# Redesigning a minibinder for a Synechococcales DUF2808 domain-containing protein

The target is a DUF2808 domain-containing protein from Synechococcales.

Target sequence: MGRTLLLLTAVLWSGHSYAQTAFLDKREFSAKGGLVKVKLGVSHSRQGAVELTVRLKGAGKDDQTPGSILTESVSIVPRAFKIPPNKFRKVLISFEPKVTTRTPYFACVVYQPPVERMDRDGRAGGSMLLATESCSRFWVMP

Starting binder: QNPNDTIHIRLRPKDKPDAWVDIVITESAGIPEVIAINFDVMLTEKQLKKLAQAAAEVYIEEGPKGAEAKIRKKLAKLAKKYGLEIEN

Here is the predicted structure of the unmutated complex.
């Protein structure tokens, strides 16, 4: 008598792989001191550890259009790193914006893509570079 | 790079005005480059890649001069499944 009831534990998990996330909890900064320091959180839900790269971009035509990658007088620590899924990595972006108005900037995280080849026999063809990038906008006040 | 040679399509969720996805297509040395840029939209890697891949396939089939309108049609259908709309 007294058989132990075996409890089946259902592990509920998602097989989904999410694109990398660029997270900012503070999105308003002042250039008054000359140097702006931005703390970026980076994570992903991909399958396995991946290498990620961080970029800082300026504005293009308007406050929603990213412009060029900014490199001059920009420090990003760490700039590139490998992390497991669902782990959080802190990244410090430091730069010296010269702004006269409230100006947008973009903190971006890139997953390096493989080059993909496509068929040209009356269908899609050639080689192409497919990239994924995730960005978070912030503002700098003069 | 000539801005007129670049296709730039923006997708937005209805309920989050500070979020969007950009699909950008350019050519470099005869190779198309397709970039999907996600600005605060919750998408899986598969979803983001599907958007870029769909655009790439149309671009290659139609050629650069005729592709944008067909890419917009294709992306509108696919993006709707992800709660996104094409911005004009």
């Amino acid at each position: 008598m007294g058989r132990t009831l075996l409890l089946l534990t259902a592990v509920l998990w998602s097989g989904h792989s999410y694109a990398q996330t660029a997270f900012l909890d503070k999105r308003e900064f002042s250039a008054k001191g000359g140097l702006v320091k931005v703390k970026l959180g980076v994570s992903h839900s991909r399958q396995g550890a991946v290498e990620l790269t961080v970029r800082l971009k300026g504005a293009g035509k308007d406050d929603q259009t990213p412009g060029s990658i900014l490199t001059e007088s920009v420090s990003i620590v760490p700039r590139a790193f490998k992390i497991p899924p669902n782990k959080f990595r802190k990244v410090l972006i430091s730069f010296e914006p010269k702004v006269t108005t409230r100006t947008p900037y973009f903190a971006c995280v890139v997953y390096q893509p493989p080059v993909e080849r496509m068929d040209r026999d009356g269908r899609a063809g050639g080689s192409m570079l497919l990239a994924t990038e995730s960005c978070s906008r912030f503002w700098v006040m003069p | 790079q000539n801005p007129n040679d670049t296709i730039h399509i923006r997708l937005r969720p209805k309920d989050k005005p500070d979020a969007w996805v950009d699909i950008v297509i350019t050519e470099s040395a005869g190779i198309p480059e397709v970039i999907a840029i996600n600005f605060d939209v919750m998408l899986t890697e598969k979803q983001l890649k599907k958007l870029a891949q769909a655009a790439a396939e149309v671009y290659i089939e139609e050629g650069p001069k005729g592709a944008e309108a067909k890419i917009r049609k294709k992306l509108a259908k696919l993006a709707k499944k992800y709660g996104l709309e094409i911005e004009n």

All structures and binding effects here are predicted by computation, not measured in a laboratory.

## The binder's third strand and its surroundings

Does p.Val34Ile + p.Ile60Met impair predicted binding? The binder's Val34, in its third strand, pairs backbones with the target's Leu129 and Ala131 and touches Leu130. Its helix residue Ile60 rests on target Met118 and Ala124.

Yes, predicted binding is impaired. Ile34 keeps the pairing and adds target Met128, while Met60 loses Ala124, which may outweigh that gain.

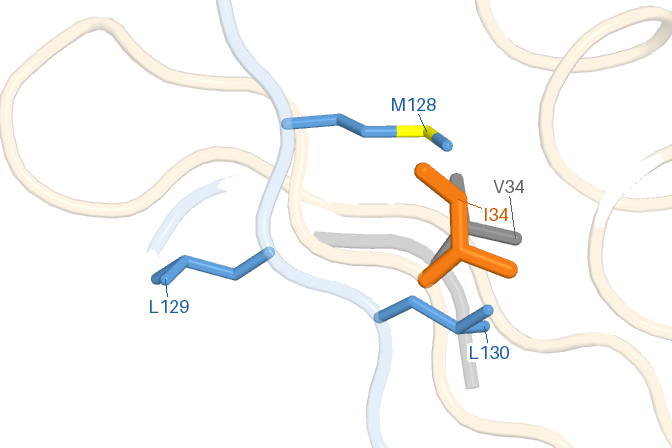
The binder's p.Val34Ile beside target Met128, Leu129 and Leu130, with the old side chain gray, the new one orange and target residues blue. Here and below, any dashes link polar atoms that lie close in one sampled model; the text goes by what most predictions agree on, which may be fewer bonds.

Is the binder predicted to bind better or worse after p.Pro32Lys + p.Glu45Ser + p.Gln53Asp + p.Glu57Asn? Pro32 pairs with target Leu129. In the helix, Glu45 bonds to target Ser17 and forms a salt bridge with Arg46, Gln53 grazes Leu130, and Glu57 meets Met118.

Much worse, the model predicts, with no reliable complex. Serine cannot keep the salt bridge, one possible cause among several.

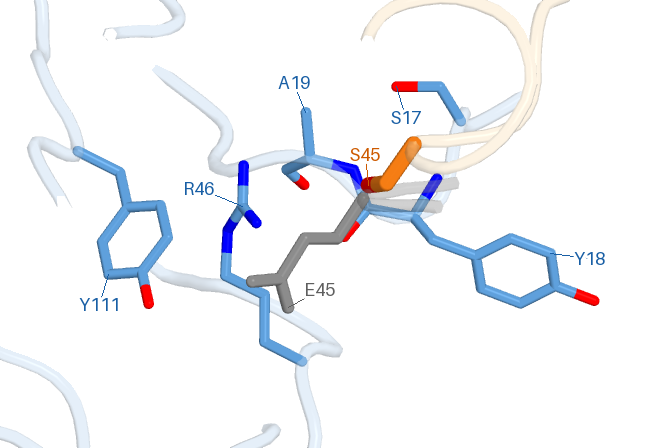
The change p.Glu45Ser near target Ser17 and Arg46.

What does p.Trp20Tyr + p.Thr44Ser do to modelled target engagement? Trp20, in the second strand, lies against target Gln64, and the loop residue Thr44 against His16 and Tyr18.

Predicted engagement is far weaker, and the placement uncertain. Both side chains shrink, perhaps giving up needed packing.

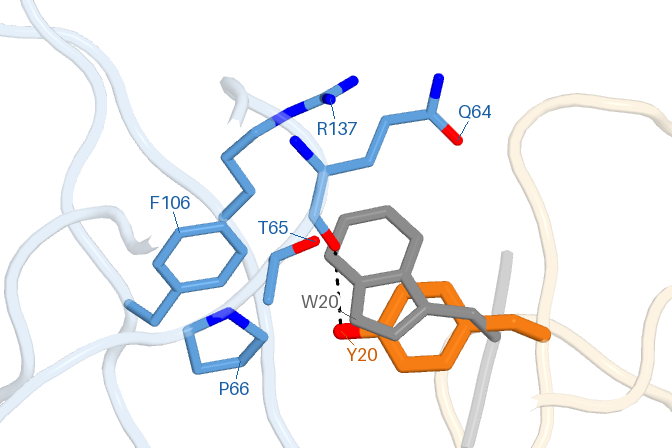
The change p.Trp20Tyr near target Gln64, Thr65 and Pro66.

Does p.Ile37Arg + p.Phe39Tyr + p.Ala56Trp + p.Glu61Trp weaken computed binding? On the strand, Ile37 touches target Glu133, and Phe39 nestles against Pro66, Phe106 and Cys135. On the helix, Ala56 meets target Met128 and Glu61 skims Ala124.

Yes, the modelled binding weakens. Arg37 approaches the target's like-charged Arg55, and Tyr39 leaves the nonpolar patch for Glu133, both plausible costs. Trp56 shifts to target Met118, and Trp61 finds no lasting partner.

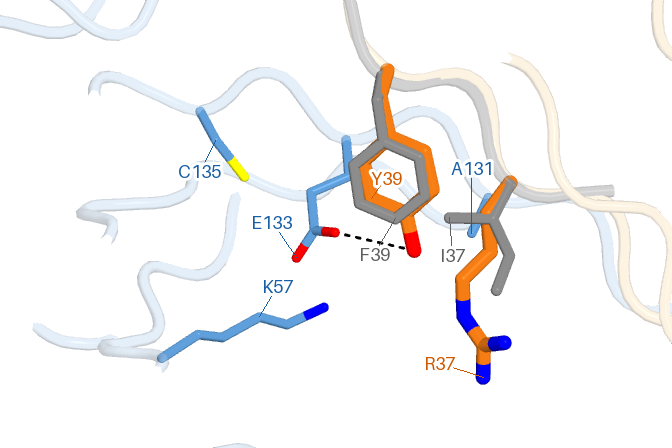
The changes p.Phe39Tyr + p.Ile37Arg near target Glu133 and Cys135, with the old binder laid onto the new pose.

Is expected binding better or worse with p.Glu33Asp + p.Ala36Val + p.Thr44Asp + p.Glu61Gln? Glu33 touches target Leu129, and Ala36 pairs with Ala131 and Glu133. Thr44 sits against target His16 and Tyr18, and Glu61 brushes Ala124.

Much better, by prediction, and this mutant becomes the running best. Asp33 and Val36 keep the old contacts, Asp44 moves to target Ser17, and Gln61 makes no stable contact. The binder's Ile31 and Ala52 now reach target Met128, and Ala52 also Leu130. Valine suits strands and may steady the pairing, though its contribution is not isolated.

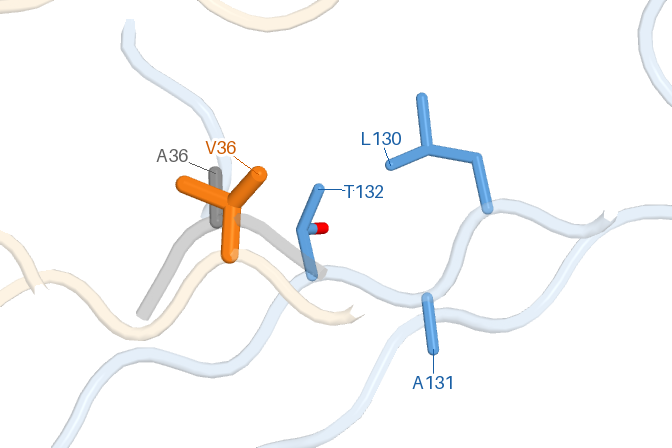
The change p.Ala36Val beside target Leu130, Ala131 and Thr132.

## The strand's end and the following loop

How does p.Asn38Val + p.Phe39His + p.Leu48Pro affect predicted engagement? Asn38 pairs with target Glu133 and Cys135, Phe39 covers the patch around Phe106, and Leu48 leans on Thr132.

Computed engagement falls sharply, leaving no convincing pose. Proline may disrupt the helix, and histidine is a polar substitute for phenylalanine.

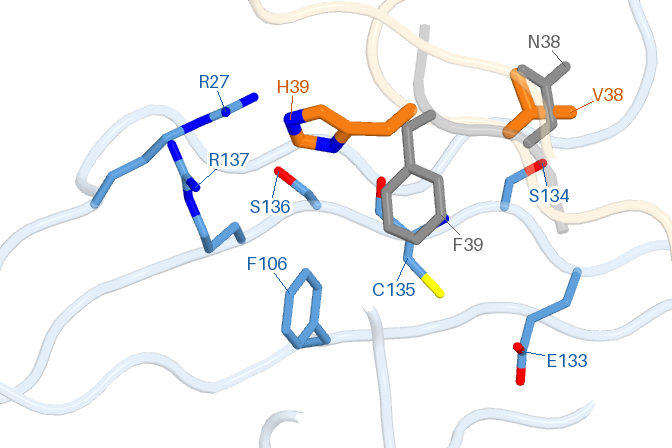
The changes p.Phe39His + p.Asn38Val near target Phe106, Glu133 and Cys135.

Is modelled binding impaired by p.Val36Ala + p.Asn38Ile + p.Asp40Gly + p.Met42Gly? Val36 and Asn38 pair with the target strand from Ala131 to Cys135. In the loop, Asp40 just reaches target Arg27 and Met42 touches Tyr18.

Yes, severely in the prediction, which cannot place the binder with confidence. Two glycines may loosen the loop, and alanine may support the strand less well.

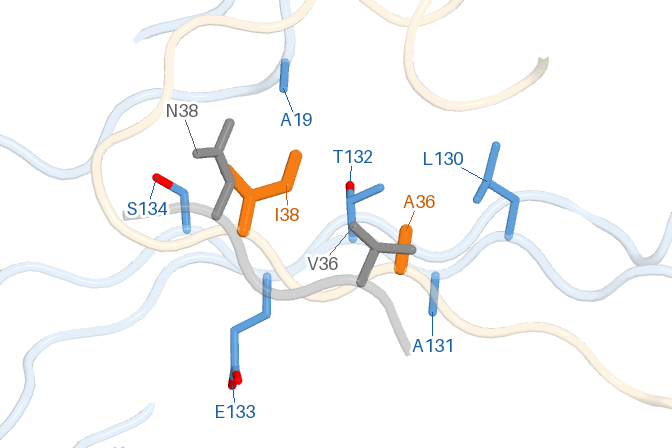
The changes p.Asn38Ile + p.Val36Ala along target Leu130 to Ser134.

Is the binder expected to hold the target more or less tightly after p.Asp44Gln + p.Leu48Gln? Asp44 contacts target Ser17, and Leu48 contacts Thr132.

Far less tightly, the prediction suggests, with no dependable complex. A polar glutamine at 48 may spoil the helix's nonpolar contact with the target strand.

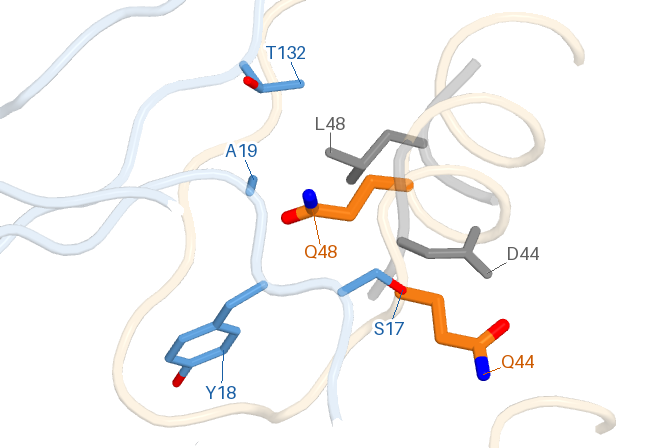
The changes p.Asp44Gln + p.Leu48Gln near target Ser17, Tyr18 and Thr132.

What follows for computed engagement from p.Phe39His + p.Asp44Glu? Phe39 lies on target Pro66, Phe106 and Cys135, and Asp44 on Ser17.

Much weaker engagement is expected. His39 hydrogen-bonds to target Glu133 instead, and Glu44 touches Tyr18. The binder shifts, and its Arg10 and Arg12 lose their bonds to target Gln64. Leaving the nonpolar patch probably costs more than the new bond repays.

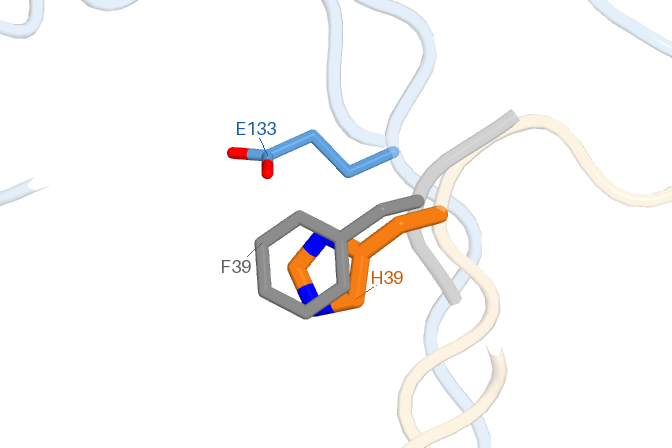
The change p.Phe39His beside target Glu133, with the old binder laid onto the new pose.

Does p.Asn38Leu + p.Leu43Val harm modelled binding? Asn38 pairs with target Glu133 and Cys135, while Leu43 only skims Ser17, Tyr18 and Ala19.

No, predicted binding improves, making this the running best. Leu38 keeps the pairing and adds packing on target Ser134. Val43 bonds to target Ala19 through the backbone, and the binder's Asp44 and Glu45 gain bonds to His16 and Ser17. A better-seated loop may explain part of the gain.

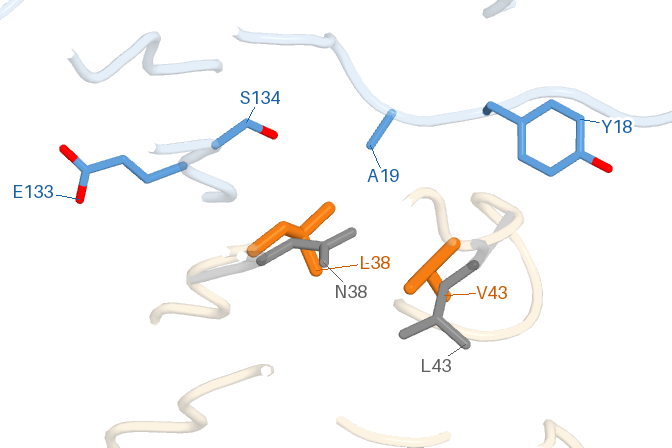
The changes p.Asn38Leu + p.Leu43Val near target Ala19, Glu133 and Ser134.

## Side chains of the strand, loop and helix

Is the binder expected to fare better or worse with p.Val36Ile + p.Phe39Leu + p.Lys49Arg? Val36 pairs with target Ala131 and Glu133, Phe39 occupies the Phe106 patch, and the helix's Lys49 forms a salt bridge with Glu116.

Neither: predicted binding is similar, and the running best stands. Ile36 adds target Leu130, Leu39 still reaches Phe106 and Cys135, and Arg49 bridges both Glu116 and Asp119. Each keeps its chemical character, which may be why the swaps are tolerated.

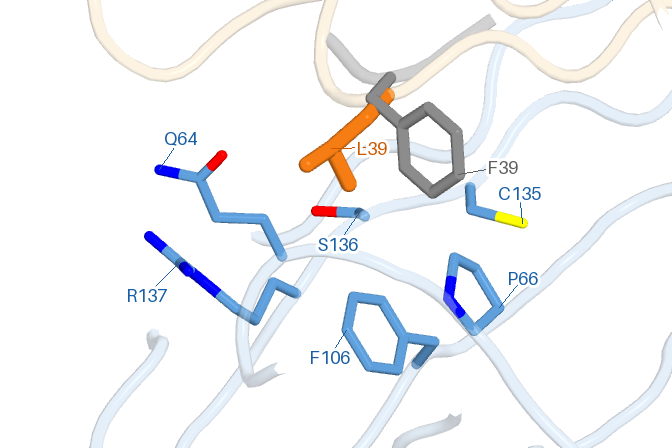
The change p.Phe39Leu near target Gln64, Phe106, Cys135 and Ser136.

What is the expected consequence of p.Val34Ile + p.Val43Leu + p.Asp44His for engagement? Val34 pairs with the target strand and touches Leu130, Val43 bonds to target Ala19, and Asp44 to His16.

Predicted engagement is stronger, and this mutant is carried forward. Ile34 and the restored Leu43 keep the same contacts. His44 packs against target His16 and Tyr18 and hydrogen-bonds to Tyr18. Its ring is a plausible source of the gain, especially as Ile34 was earlier part of a lower-ranked mutant.

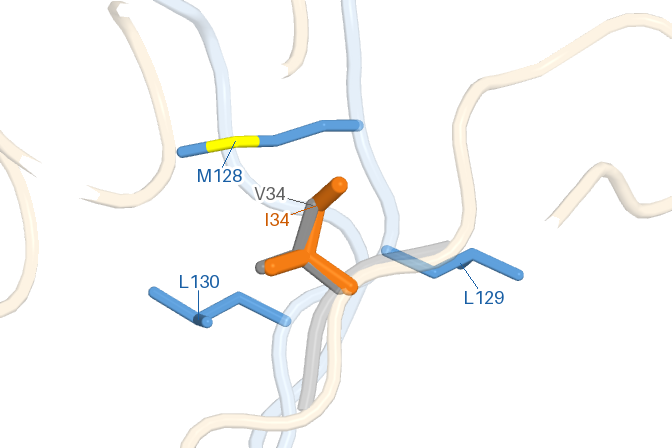
The change p.Val34Ile beside target Met128, Leu129 and Leu130.

Does p.Met42Phe + p.His44Gln + p.Lys49Arg impair predicted binding? Met42 touches target Tyr18, His44 engages His16 and Tyr18, and Lys49 bridges to Glu116.

No, computed binding is about the same, so the running best stays. Phe42 adds target Val11 and Thr21, Gln44 keeps the packing without the hydrogen bond, and Arg49 keeps the bridge. Gains and losses may cancel. Tolerance of Gln44 here casts suspicion on Gln48 in the earlier pair.

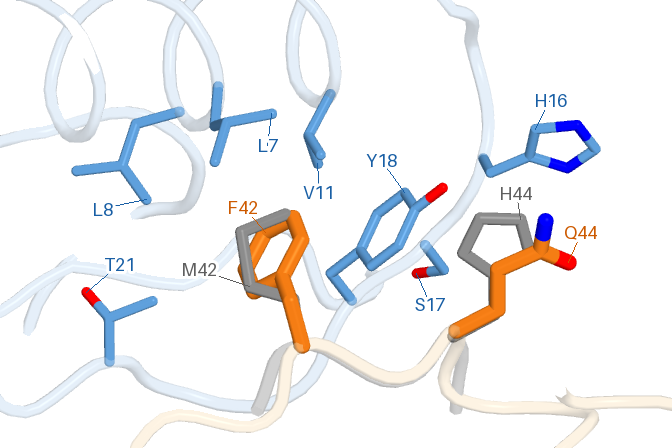
The changes p.His44Gln + p.Met42Phe near target Val11, His16, Tyr18 and Thr21.

## The paired strands and their flanks

Is computed binding better or worse after p.Arg12Val + p.Val36His? The loop residue Arg12 hydrogen-bonds to target Gln64, and Val36 pairs with Ala131 and Glu133.

Far worse, according to the model. Val12 loses its hold, while His36 keeps the pairing and touches target Thr132. The binder's Asp18 loses its salt bridge to target Arg137, and Phe39 loses Pro66 and Cys135, suggesting that this whole flank loosens.

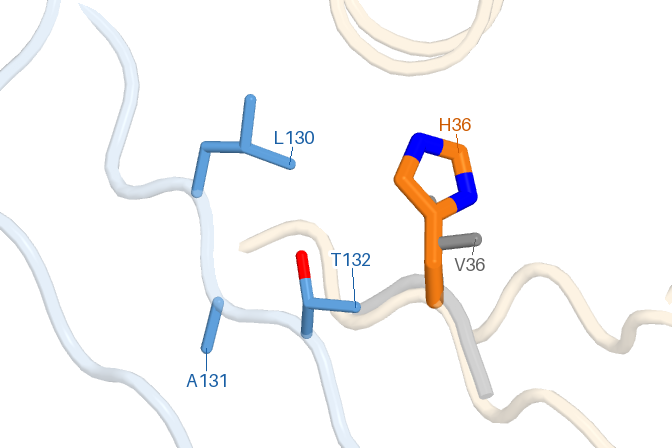
The change p.Val36His beside target Leu130, Ala131 and Thr132.

How does modelled engagement respond to p.Ile31Thr + p.Leu38Val + p.Asp40Gly? Ile31 rests on target Ser127 and Met128, and Leu38 pairs with the target strand and touches Ser134. Asp40 now forms a salt bridge with target Arg27 and a hydrogen bond with Ser136.

Predicted engagement drops steeply, with no trustworthy pose. Glycine cannot make Asp40's side-chain bonds, and the other changes trim packing, so both ends of the strand may suffer.

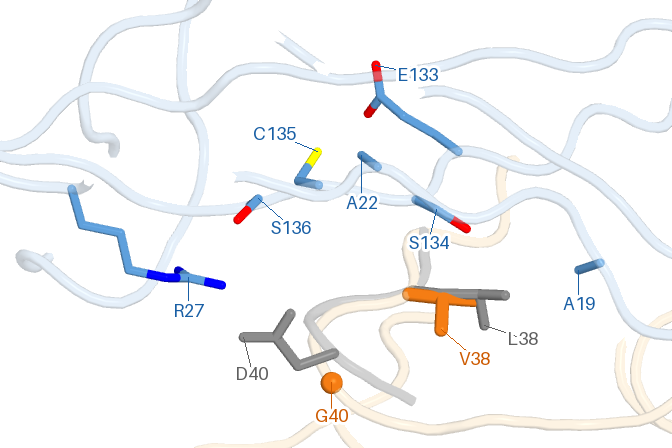
The changes p.Leu38Val + p.Asp40Gly near target Arg27, Ser134 and Ser136.

Does p.Asp33Arg + p.Ile35Val + p.Asp40Asn + p.Gln53Asn reduce expected binding? Asp33 touches target Leu129, Ile35 grazes Ala131, and Asp40 holds Arg27 and Ser136. Gln53 lies against target Met118 and bonds to Asp119's backbone.

Yes, predicted binding is greatly reduced. Val35 packs on target Ala131, but Arg33 comes near the positive Arg55, and neither asparagine keeps a steady contact. Repulsion, a lost charge at 40 and shorter reach at 53 may all contribute.

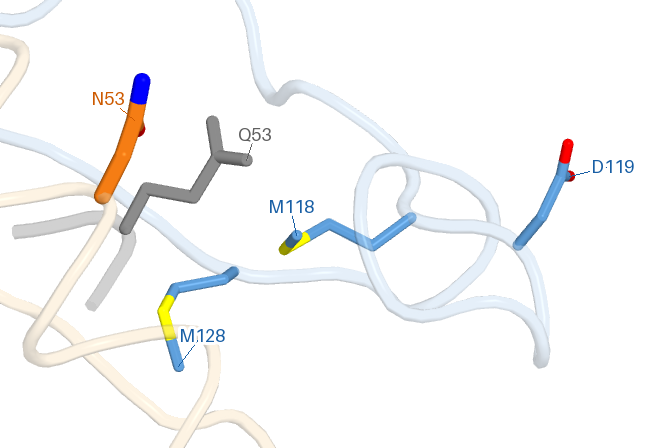
The change p.Gln53Asn near target Met118, Asp119 and Met128.

Would p.Arg10Glu + p.Ile31Pro + p.Ala52Ile leave modelled binding stronger or weaker? Arg10, in the first strand, bonds to target Gln64's backbone. Ile31 touches target Ser127 and Met128, and the helix's Ala52 sits against Met128 and Leu130.

Much weaker, in a prediction that settles on no clear pose. Glutamate cannot donate arginine's hydrogen bond, proline may distort the strand, and isoleucine may crowd position 52.

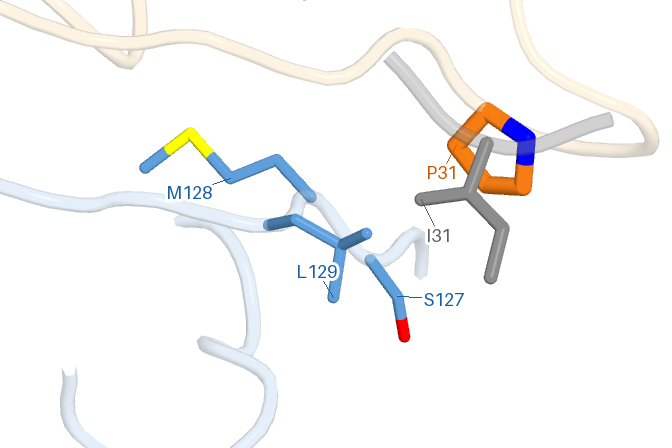
The change p.Ile31Pro near target Ser127, Met128 and Leu129, with the mutant laid onto the earlier design's pose.

## What the target wants

The best design overall carries p.Glu33Asp + p.Val34Ile + p.Ala36Val + p.Asn38Leu + p.Thr44His + p.Glu61Gln. It is predicted to bind far better than the starting binder, with a confidently modelled interface.

Final binder: QNPNDTIHIRLRPKDKPDAWVDIVITESAGIPDIIVILFDVMLHEKQLKKLAQAAAEVYIQEGPKGAEAKIRKKLAKLAKKYGLEIEN

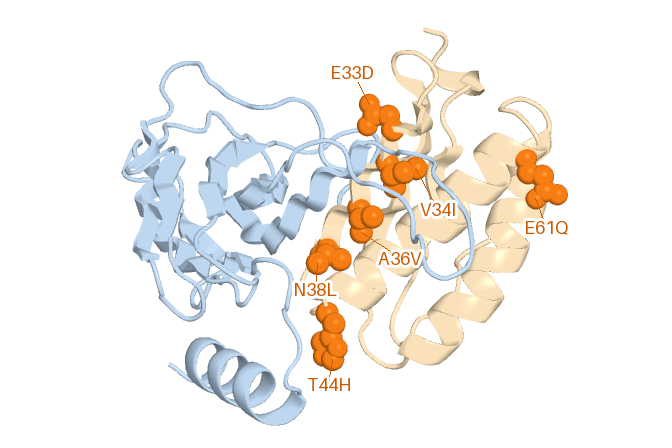
The final complex, with the target pale blue, the binder pale orange and side chains that differ from the start as orange spheres.

The predictions favor a binder strand whose positions 32, 34, 36 and 38 pair with the target from Leu129 to Cys135. They favor isoleucine at 31, valine or isoleucine at 34 and 36, leucine at 38, and phenylalanine or leucine at 39 for the Phe106 patch.

Beyond the strand, they favor Asp40 facing target Arg27, and a residue at 44, such as histidine, that packs against target His16 and Tyr18. The binder's helix offers Leu48 and a small Ala52 to the target strand, Glu45 to Arg46, a positive residue at 49 to Glu116, and Gln53 to Asp119. The binder's Arg10, Arg12 and Trp20 hold target Gln64.

Since every mutant combines changes, these preferences are inferences. The predictions argue against binder arginines at 33 or 37 near target Arg55, valine or isoleucine at 38, polar rings at 39, glycine or asparagine at 40, and proline or glutamine at 48.